A binder for this site had to suit two kinds of chemistry at once. The target, a putative YdaS/YdaT antitoxin from Giesbergeria, offered an N-terminal stretch rich in proline and isoleucine, with greasy side chains and exposed backbone, right beside a helix carrying glutamate and lysine. The binder was a nanobody, numbered here sequentially along its chain rather than by an antibody scheme. All structures and binding effects were computed, not measured.

Target sequence: MNPIPIEARRELAKKSGIGDDYLYQVLTRRKPASLELCINLERESQRAITCEDLRPDIDWAYLRGTAKATTTEQGAGHA

Starting nanobody: QVQLQESGGGLVQPGGSLRLSCAASGRISSDDPMSWFRQAPGKEREFVAVALWNRGRTFYADSVQGRFTVSRDDAKNTVYLQMNSLKPEDTAVYYCAIPKEYTYYGYEYYWGQGTQVTVSS

Structure prediction before any mutation:
């Protein structure tokens, strides 16, 4: 993942209530982000950084309901 | 080298809107973030917004979130800043910037010459 500008990283860290150095370690995958942190970072960055960017090992498409047809069947006709 | 030219600044009343443009020329990648900074008289230059390398990904300083929108046109190497609901505290020279060198210590930037935005009654 390409690093974001340091000033944007510092602002995002402030918005997310975490240290700037810790955020750098998370963005460079030196430390894993918790799932809650992934969600907070996506929210506070207004999706500039996504959960998929932070934890590609998690099936976010399933959680979002956006999984491709080959992995998730969309239900229809529930009353 | 990279050259940046901002335009679109001016005088506007509080609550008004302006749209800034920054045209970039030279060696530019669509992967380079394109940023806006501003500097008010007697203050340090501060970050405003960035359009990241992935289309549709943007990030804003808290002071402008919800009022400003940054966008980019990679075909034209141009970044835009739509500024709505302007306040007197938005008065500043606005600069666009593209990273010159990436390090985890920080970035050196190519800077434009700036465009003045004045929000006053």
């Amino acid at each position: 993942m390409n690093p974001i500008p340091i000033e944007a990283r510092r602002e995002l860290a402030k918005k997310s209530g975490i240290g700037d150095d810790y955020l750098y370690q998370v963005l460079t995958r030196r430390k894993p982000a918790s799932l809650e942190l992934c969600i907070n970072l996506e929210r506070e960055s207004q999706r500039a950084i996504t959960c998929e960017d932070l934890r590609p090992d998690i099936d976010w498409a399933y959680l979002r309901g956006t999984a491709k047809a080959t992995t998730t069947e969309q239900g229809a006709g529930h009353a | 080298q990279v050259q940046l030219q901002e335009s679109g600044g001016g005088l506007v009343q509080p609550g008004g809107s302006l749209r800034l443009s920054c045209a970039a020329s030279g060696r530019i990648s669509s992967d380079d973030p394109m940023s806006w900074f501003r500097q008010a008289p007697g203050k340090e230059r501060e970050f405003v917004a960035v359009a990241l390398w992935n289309r549709g990904r943007t990030f804003y300083a808290d002071s402008v979130q919800g009022r400003f929108t940054v966008s980019r046109d990679d075909a034209k190497n141009t970044v835009y800043l739509q500024m709505n609901s302007l306040k007197p505290e938005d008065t500043a020279v606005y600069y666009c910037a593209i990273p010159k060198e990436y390090t985890y210590y920080g970035y050196e930037y190519y800077w434009g010459q700036g465009t003045q935005v004045t929000v006053s009654s």

In the starting model, the nanobody's CDR1 and CDR3 loops lay along the target's N-terminus, while CDR2 and nearby framework residues met the helix and the region around target Ala48. Each design added substitutions to the incumbent, the best nanobody so far, and was compared with it.

## Design 1: position 109

Tyr109His, in CDR3, made a poorer predicted binder. The tyrosine had rested against target Glu7 and hydrogen-bonded to it. Histidine can also donate a hydrogen bond but has a shorter reach, and this complex could not be modelled reliably.

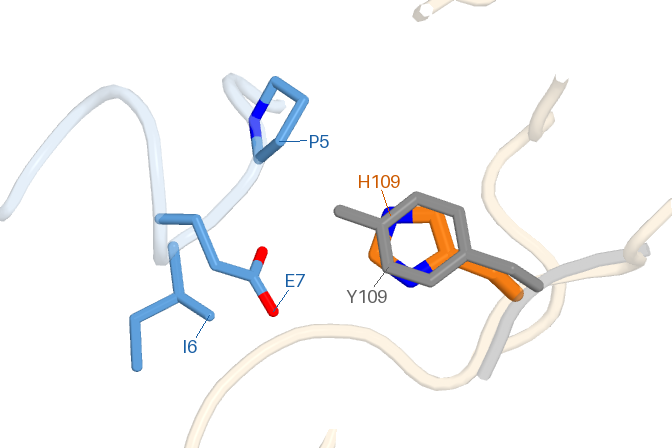
Tyr109His near target Pro5, Ile6 and Glu7, with the old side chain gray, the new one orange and target residues blue. Dashes in these pictures mark polar contacts in a single prediction; some don't hold up in repeat predictions, and the text doesn't count them.

## Design 2: positions 52 and 107

With Leu52Tyr in CDR2 and Tyr107Phe in CDR3, computed binding went down. Leu52 had nestled against target Ile4 and Ala48, and Tyr107 had hydrogen-bonded to the backbone of target Pro3. No dependable pose emerged, so added bulk at 52 and the missing hydroxyl at 107 both remained suspects.

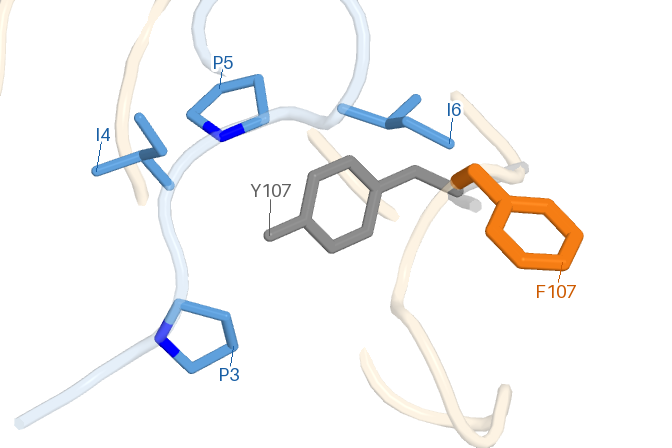
Tyr107Phe beside target Pro3 to Ile6, with the variant laid onto the earlier pose.

## Design 3: positions 33, 104 and 109

Pro33Met in CDR1, with Tyr104Glu and Tyr109Asp in CDR3, came out behind in the prediction. The original residues had met target Pro5, Tyr24 and Glu7, respectively. An aspartate near Glu7 might be repelled, but the pose was uncertain and the cause unresolved.

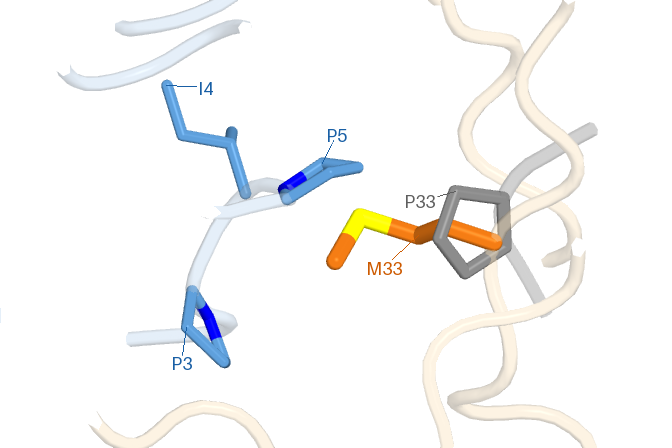
Pro33Met beside target Pro3, Ile4 and Pro5.

## Design 4: position 102

Tyr102Leu, in CDR3, left computed binding about level. The tyrosine had no consistent partner on the target, so there was probably little to lose, although the variant's placement was unreliable. The starting nanobody remained the incumbent.

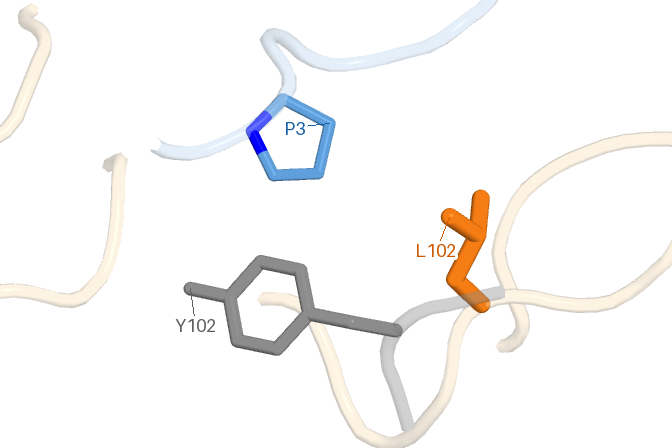
Tyr102Leu near target Pro3, with the variant laid onto the earlier pose.

## Design 5: positions 107 and 109

The pair Tyr107Trp and Tyr109Val weakened the modelled interaction. Valine could not reproduce the hydrogen bond to target Glu7, and tryptophan put a bulkier ring where tyrosine had reached the target's backbone. Without a trustworthy pose, either explanation was tentative.

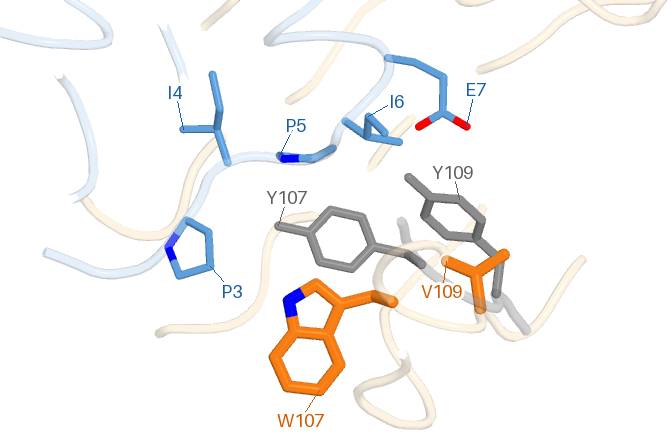
Tyr107Trp and Tyr109Val along target Pro3 to Glu7, with the variant laid onto the earlier pose.

## Design 6: positions 99, 105 and 107

The CDR3 substitutions Pro99Thr, Tyr105Asp and Tyr107Gln together gave a better predicted binder. Gln107 hydrogen-bonded to the backbone of target Ile4, rather than Pro3, and lay against Ile6. Thr99 brushed target Pro3 and Pro5, while Asp105 gave up a faint contact with Ile6. Glutamine's amide is a natural partner for exposed backbone, though its share of the gain was not isolated. All three were carried into the new incumbent.

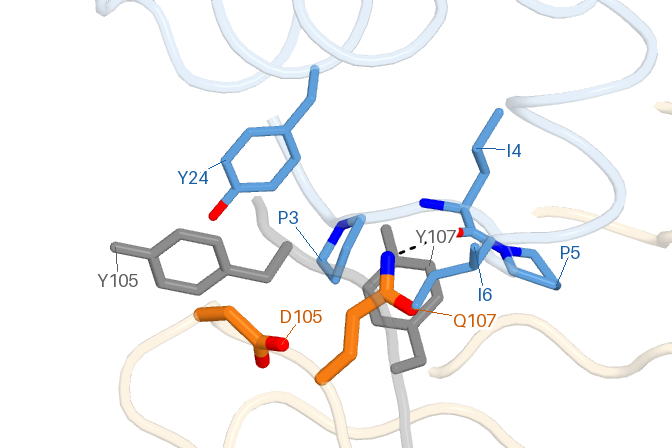
Tyr107Gln and Tyr105Asp with target Pro3 to Ile6 and Tyr24, the old binder laid onto the new pose.

## Design 7: position 31

Asp31Asn, in CDR1, made no real difference to predicted binding. A backbone hydrogen bond to target Asn2 faded to a glancing contact, while the binder's Pro33 settled against target Pro5. The changes may have offset each other, and the incumbent stayed.

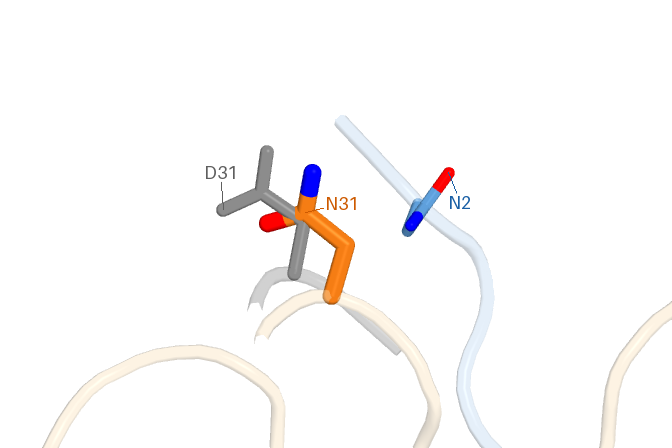
Asp31Asn next to target Asn2.

## Design 8: position 99

Computed binding fell with Thr99Tyr. The ring pressed against target Ile4 and Pro5, and the binder's Pro33 and Trp53 gained contacts too. However, the binder's Gln107 lost its hold on target Ile4 and Ile6, suggesting that the extra bulk displaced something more valuable than it added.

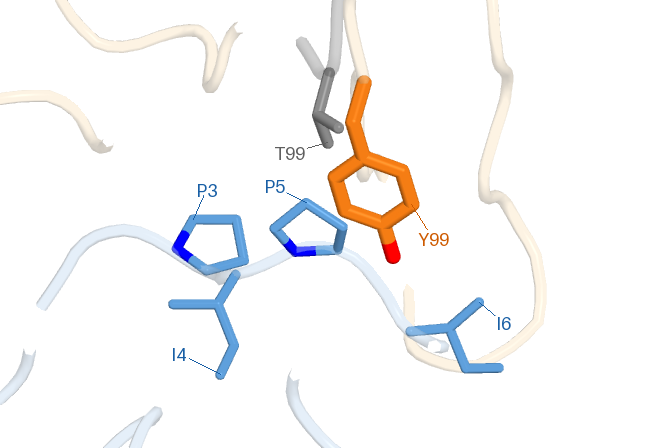
Thr99Tyr beside target Pro3 to Ile6.

## Design 9: positions 59 and 107

Phe59Asn in CDR2, combined with Gln107Ile, came out far behind in the prediction. Phe59 had covered target Ala8, Glu11, Leu12 and Ser45, a patch too broad for a small polar asparagine. Isoleucine, meanwhile, could not make glutamine's side-chain hydrogen bonds. Both losses plausibly mattered, but no credible pose was found.

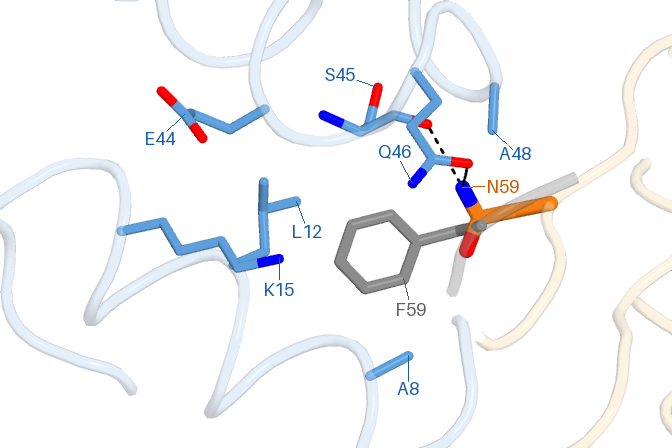
Phe59Asn with target Ala8, Leu12, Lys15, Glu44 to Gln46 and Ala48.

## Design 10: positions 35, 53 and 59

Ser35Ala in CDR1, plus Trp53Tyr and Phe59Tyr in CDR2, drew roughly even in the prediction and was not kept. Tyr59 still covered target Ala8 and Ser45 and hydrogen-bonded to Glu11, but left Leu12. Tyr53 kept target Asn2 and lost Met1, and Ala35 dropped a slight contact with Pro5. Keeping both rings aromatic may explain the tolerance.

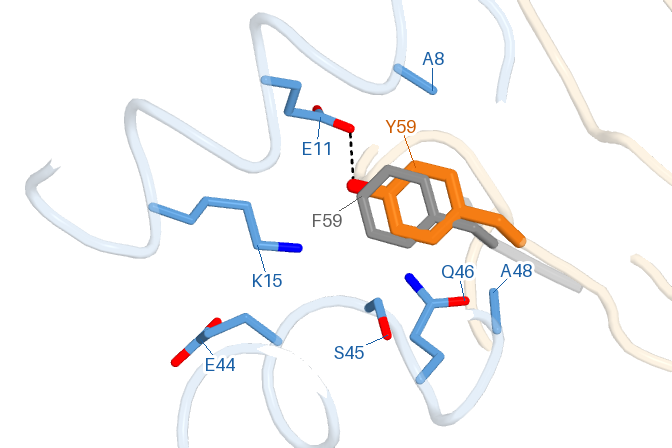
Phe59Tyr with target Ala8, Glu11, Lys15, Glu44 to Gln46 and Ala48.

## Design 11: positions 31 and 58

The modelled interaction got stronger with Asp31Thr and the CDR2 substitution Thr58Tyr. Their own contacts did not explain it: Thr31 only grazed target Asn2, and Tyr58 skimmed Ser45 and Ala48. The benefit may have been indirect, since the binder's Pro33, Trp53 and Gln65 gained contacts with target Pro5, Ile49 and Lys15, respectively. This design became the incumbent.

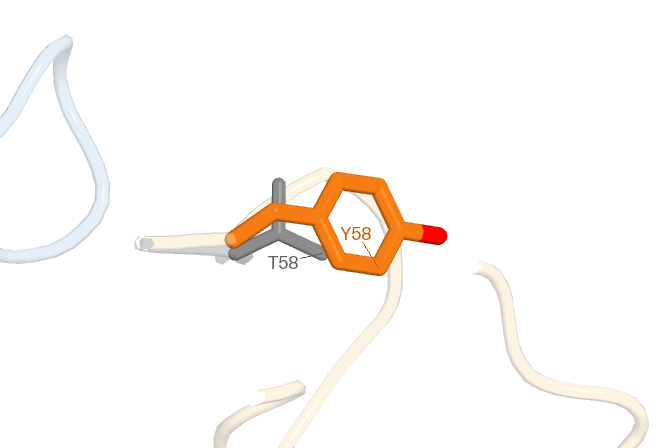
Thr58Tyr, with no target residue close enough to be drawn.

## Design 12: positions 50 and 52

Val50Phe and Leu52Val, both in CDR2, produced a much poorer predicted binder. Each kept its old partners, with Phe50 adding target Ile4 and Val52 adding Ile49. Yet the binder's Pro33 came away from target Pro3 and Pro5, and its Phe59 from Glu11. Redistributing bulk here probably disturbed the fit of the neighbors.

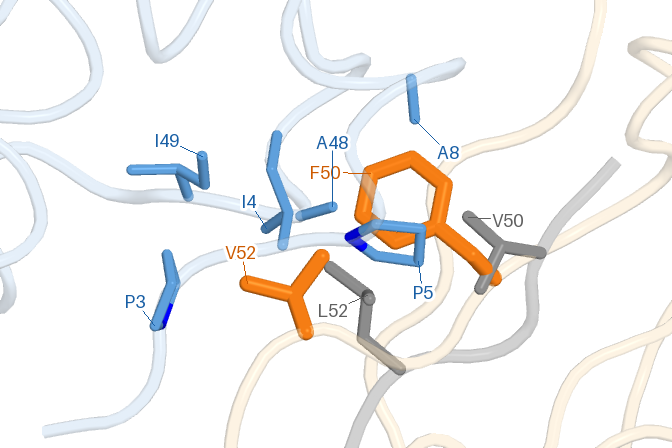
Leu52Val and Val50Phe with target Pro3 to Pro5, Ala8, Ala48 and Ile49.

## Design 13: positions 102 and 107

Tyr102Gln with Gln107Phe lowered computed binding. In this incumbent, Tyr102 had reached target Pro3, Ile4, Tyr24 and Thr28, whereas glutamine found no stable partner. Phe107 touched target Pro3 and Ile6 but could not replace the hydrogen bonds to the Ile4 and Ile6 backbone. Either loss could have been responsible.

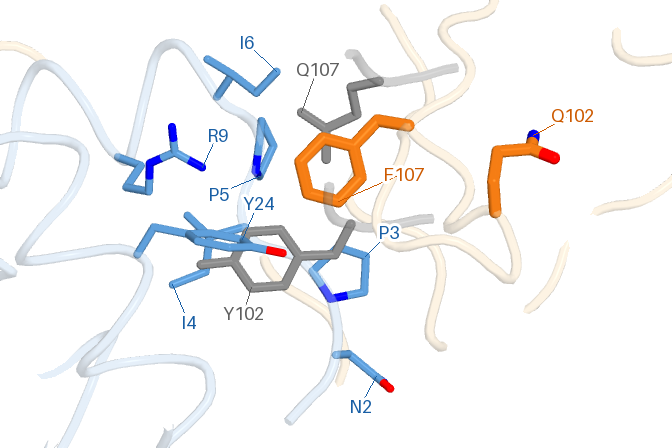
Gln107Phe and Tyr102Gln with target Asn2 to Ile6, Arg9 and Tyr24.

## Design 14: position 109 again

Tyr109His, applied to the current incumbent, came out ahead in the prediction and was carried forward. Histidine kept the hydrogen bond to target Glu7 and lay against that residue rather than Pro5. The binder's Thr31, Thr99 and Glu101 gained contacts with target Asn2, Pro5 and Pro3, respectively, while its Tyr102 withdrew. The same substitution had hurt the starting nanobody, so the smaller ring apparently helped only once other positions had changed.

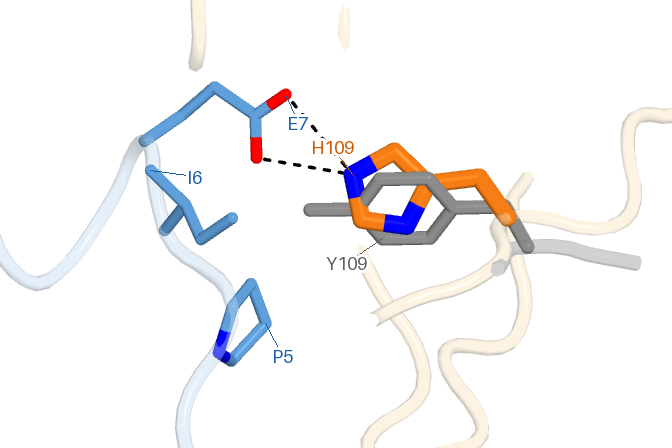
Tyr109His near target Pro5, Ile6 and Glu7.

## Design 15: position 108

Predicted binding hardly moved with Glu108Tyr, in CDR3, and the incumbent stood. Neither side chain engaged the target consistently. Next door, Gln107 traded its hydrogen bond to target Ile4 for one to Glu7, and CDR1 lost some contact, at no evident net cost.

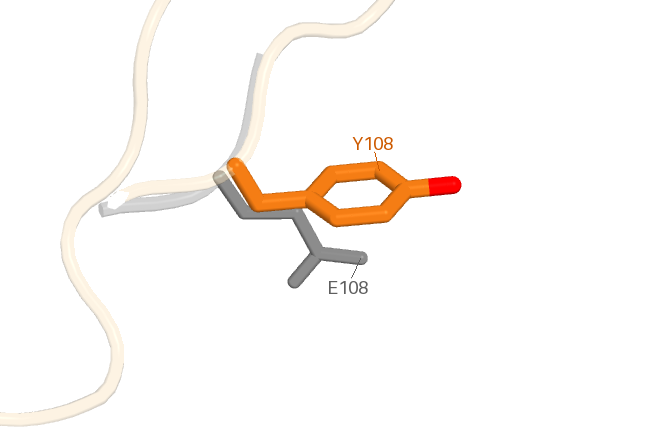
Glu108Tyr, with no target residue near enough to be drawn.

## Design 16: positions 50, 53 and 58

Val50Asn, Trp53Val and Tyr58His made the modelled interaction far weaker. Val50 had sat against target Pro5, Trp53 had spanned Met1, Asn2 and Ile4, and Tyr58 had been peripheral. Stripping nonpolar surface from CDR2 was a plausible cause, though the complex could not be placed with confidence.

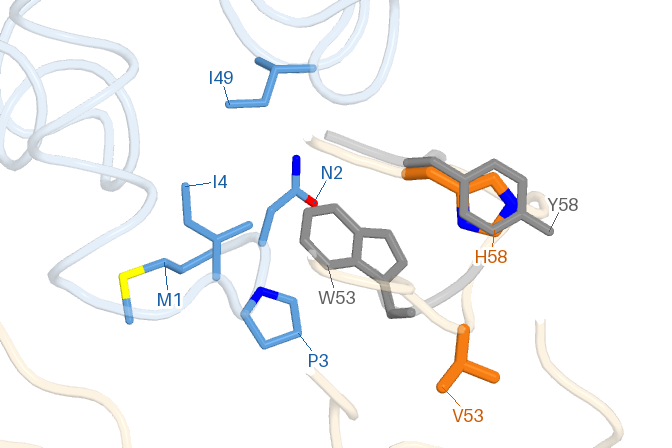
Trp53Val and Tyr58His with target Met1 to Ile4 and Ile49.

## Design 17: position 101

Glu101Asp, in CDR3, sent computed binding down. Glutamate had leaned on target Pro3, and aspartate, one methylene shorter, no longer did. The binder's Thr31 and Pro33 also lost target Asn2 and Pro3. With charge unchanged, reach seemed the likely issue.

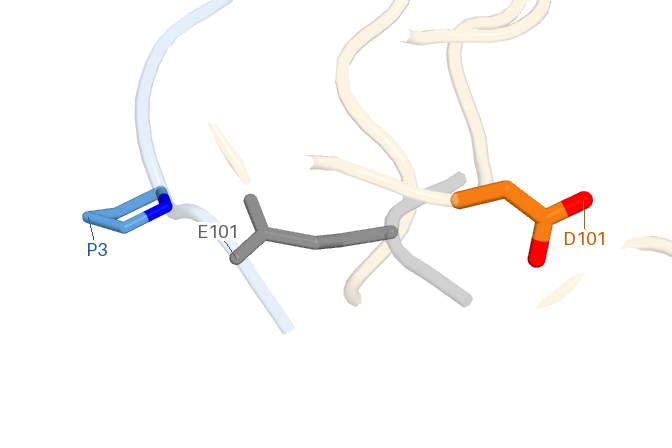
Glu101Asp near target Pro3.

## Design 18: position 102 again

Tyr102Leu left the modelled interaction essentially unchanged and was not adopted. Neither residue held a lasting contact with the target, consistent with a dispensable ring in this setting.

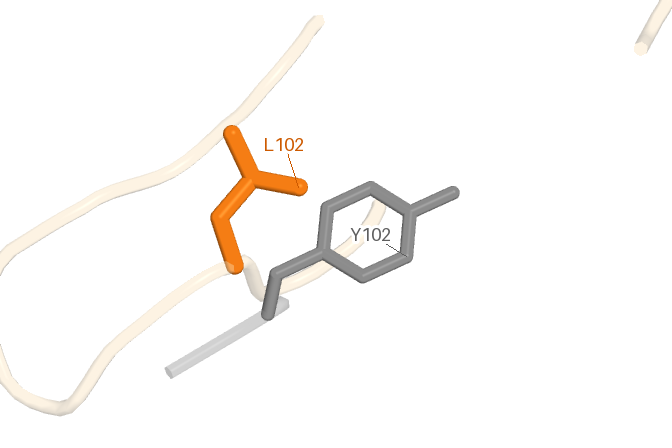
Tyr102Leu, with no target residue close enough to be drawn.

## The overall best

Design 14 finished as the incumbent, carrying Asp31Thr, Thr58Tyr, Pro99Thr, Tyr105Asp, Tyr107Gln and Tyr109His. It was a far better predicted binder than the start, with moderate confidence in its interface.

Final nanobody: QVQLQESGGGLVQPGGSLRLSCAASGRISSTDPMSWFRQAPGKEREFVAVALWNRGRYFYADSVQGRFTVSRDDAKNTVYLQMNSLKPEDTAVYYCAITKEYTYDGQEHYWGQGTQVTVSS

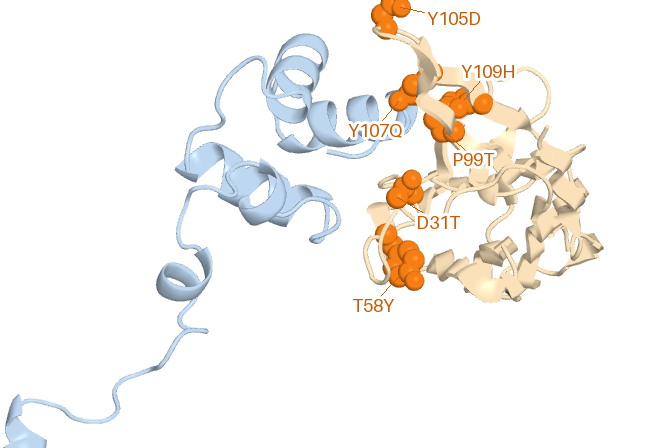
The final complex, with the target pale blue, the binder pale orange and side chains that differ from the start as orange spheres.

## What this target wants

The predictions favored a close fit along the target's N-terminus. On the binder, that meant compact Pro33, Val50 and Thr99 around target Pro5, Leu52 against Ala48, an aromatic at 53 over the first residues, and glutamate's reach at 101. They also favored hydrogen-bonding side chains in CDR3: glutamine at 107 for the target's Ile4 and Ile6 backbone and, in the final setting, histidine at 109 for Glu7.

Along the target's helix, the models favored an aromatic at binder position 59. The binder's Phe37 and Phe47 lay against target Glu7, its Asp62 and Gln65 engaged Lys15, and its Arg57 formed a salt bridge with Asp53, though none of these was varied. Binder positions 102 and 108 tolerated change in the final design.

The predictions disfavored a large ring at 99. They also went against designs with bulk or polarity at 50, small side chains at 53 or 59, or a greasy replacement for Gln107, although those substitutions were only tried in combination. Above all, they favored side chains that left their neighbors' contacts with the target's N-terminus in place.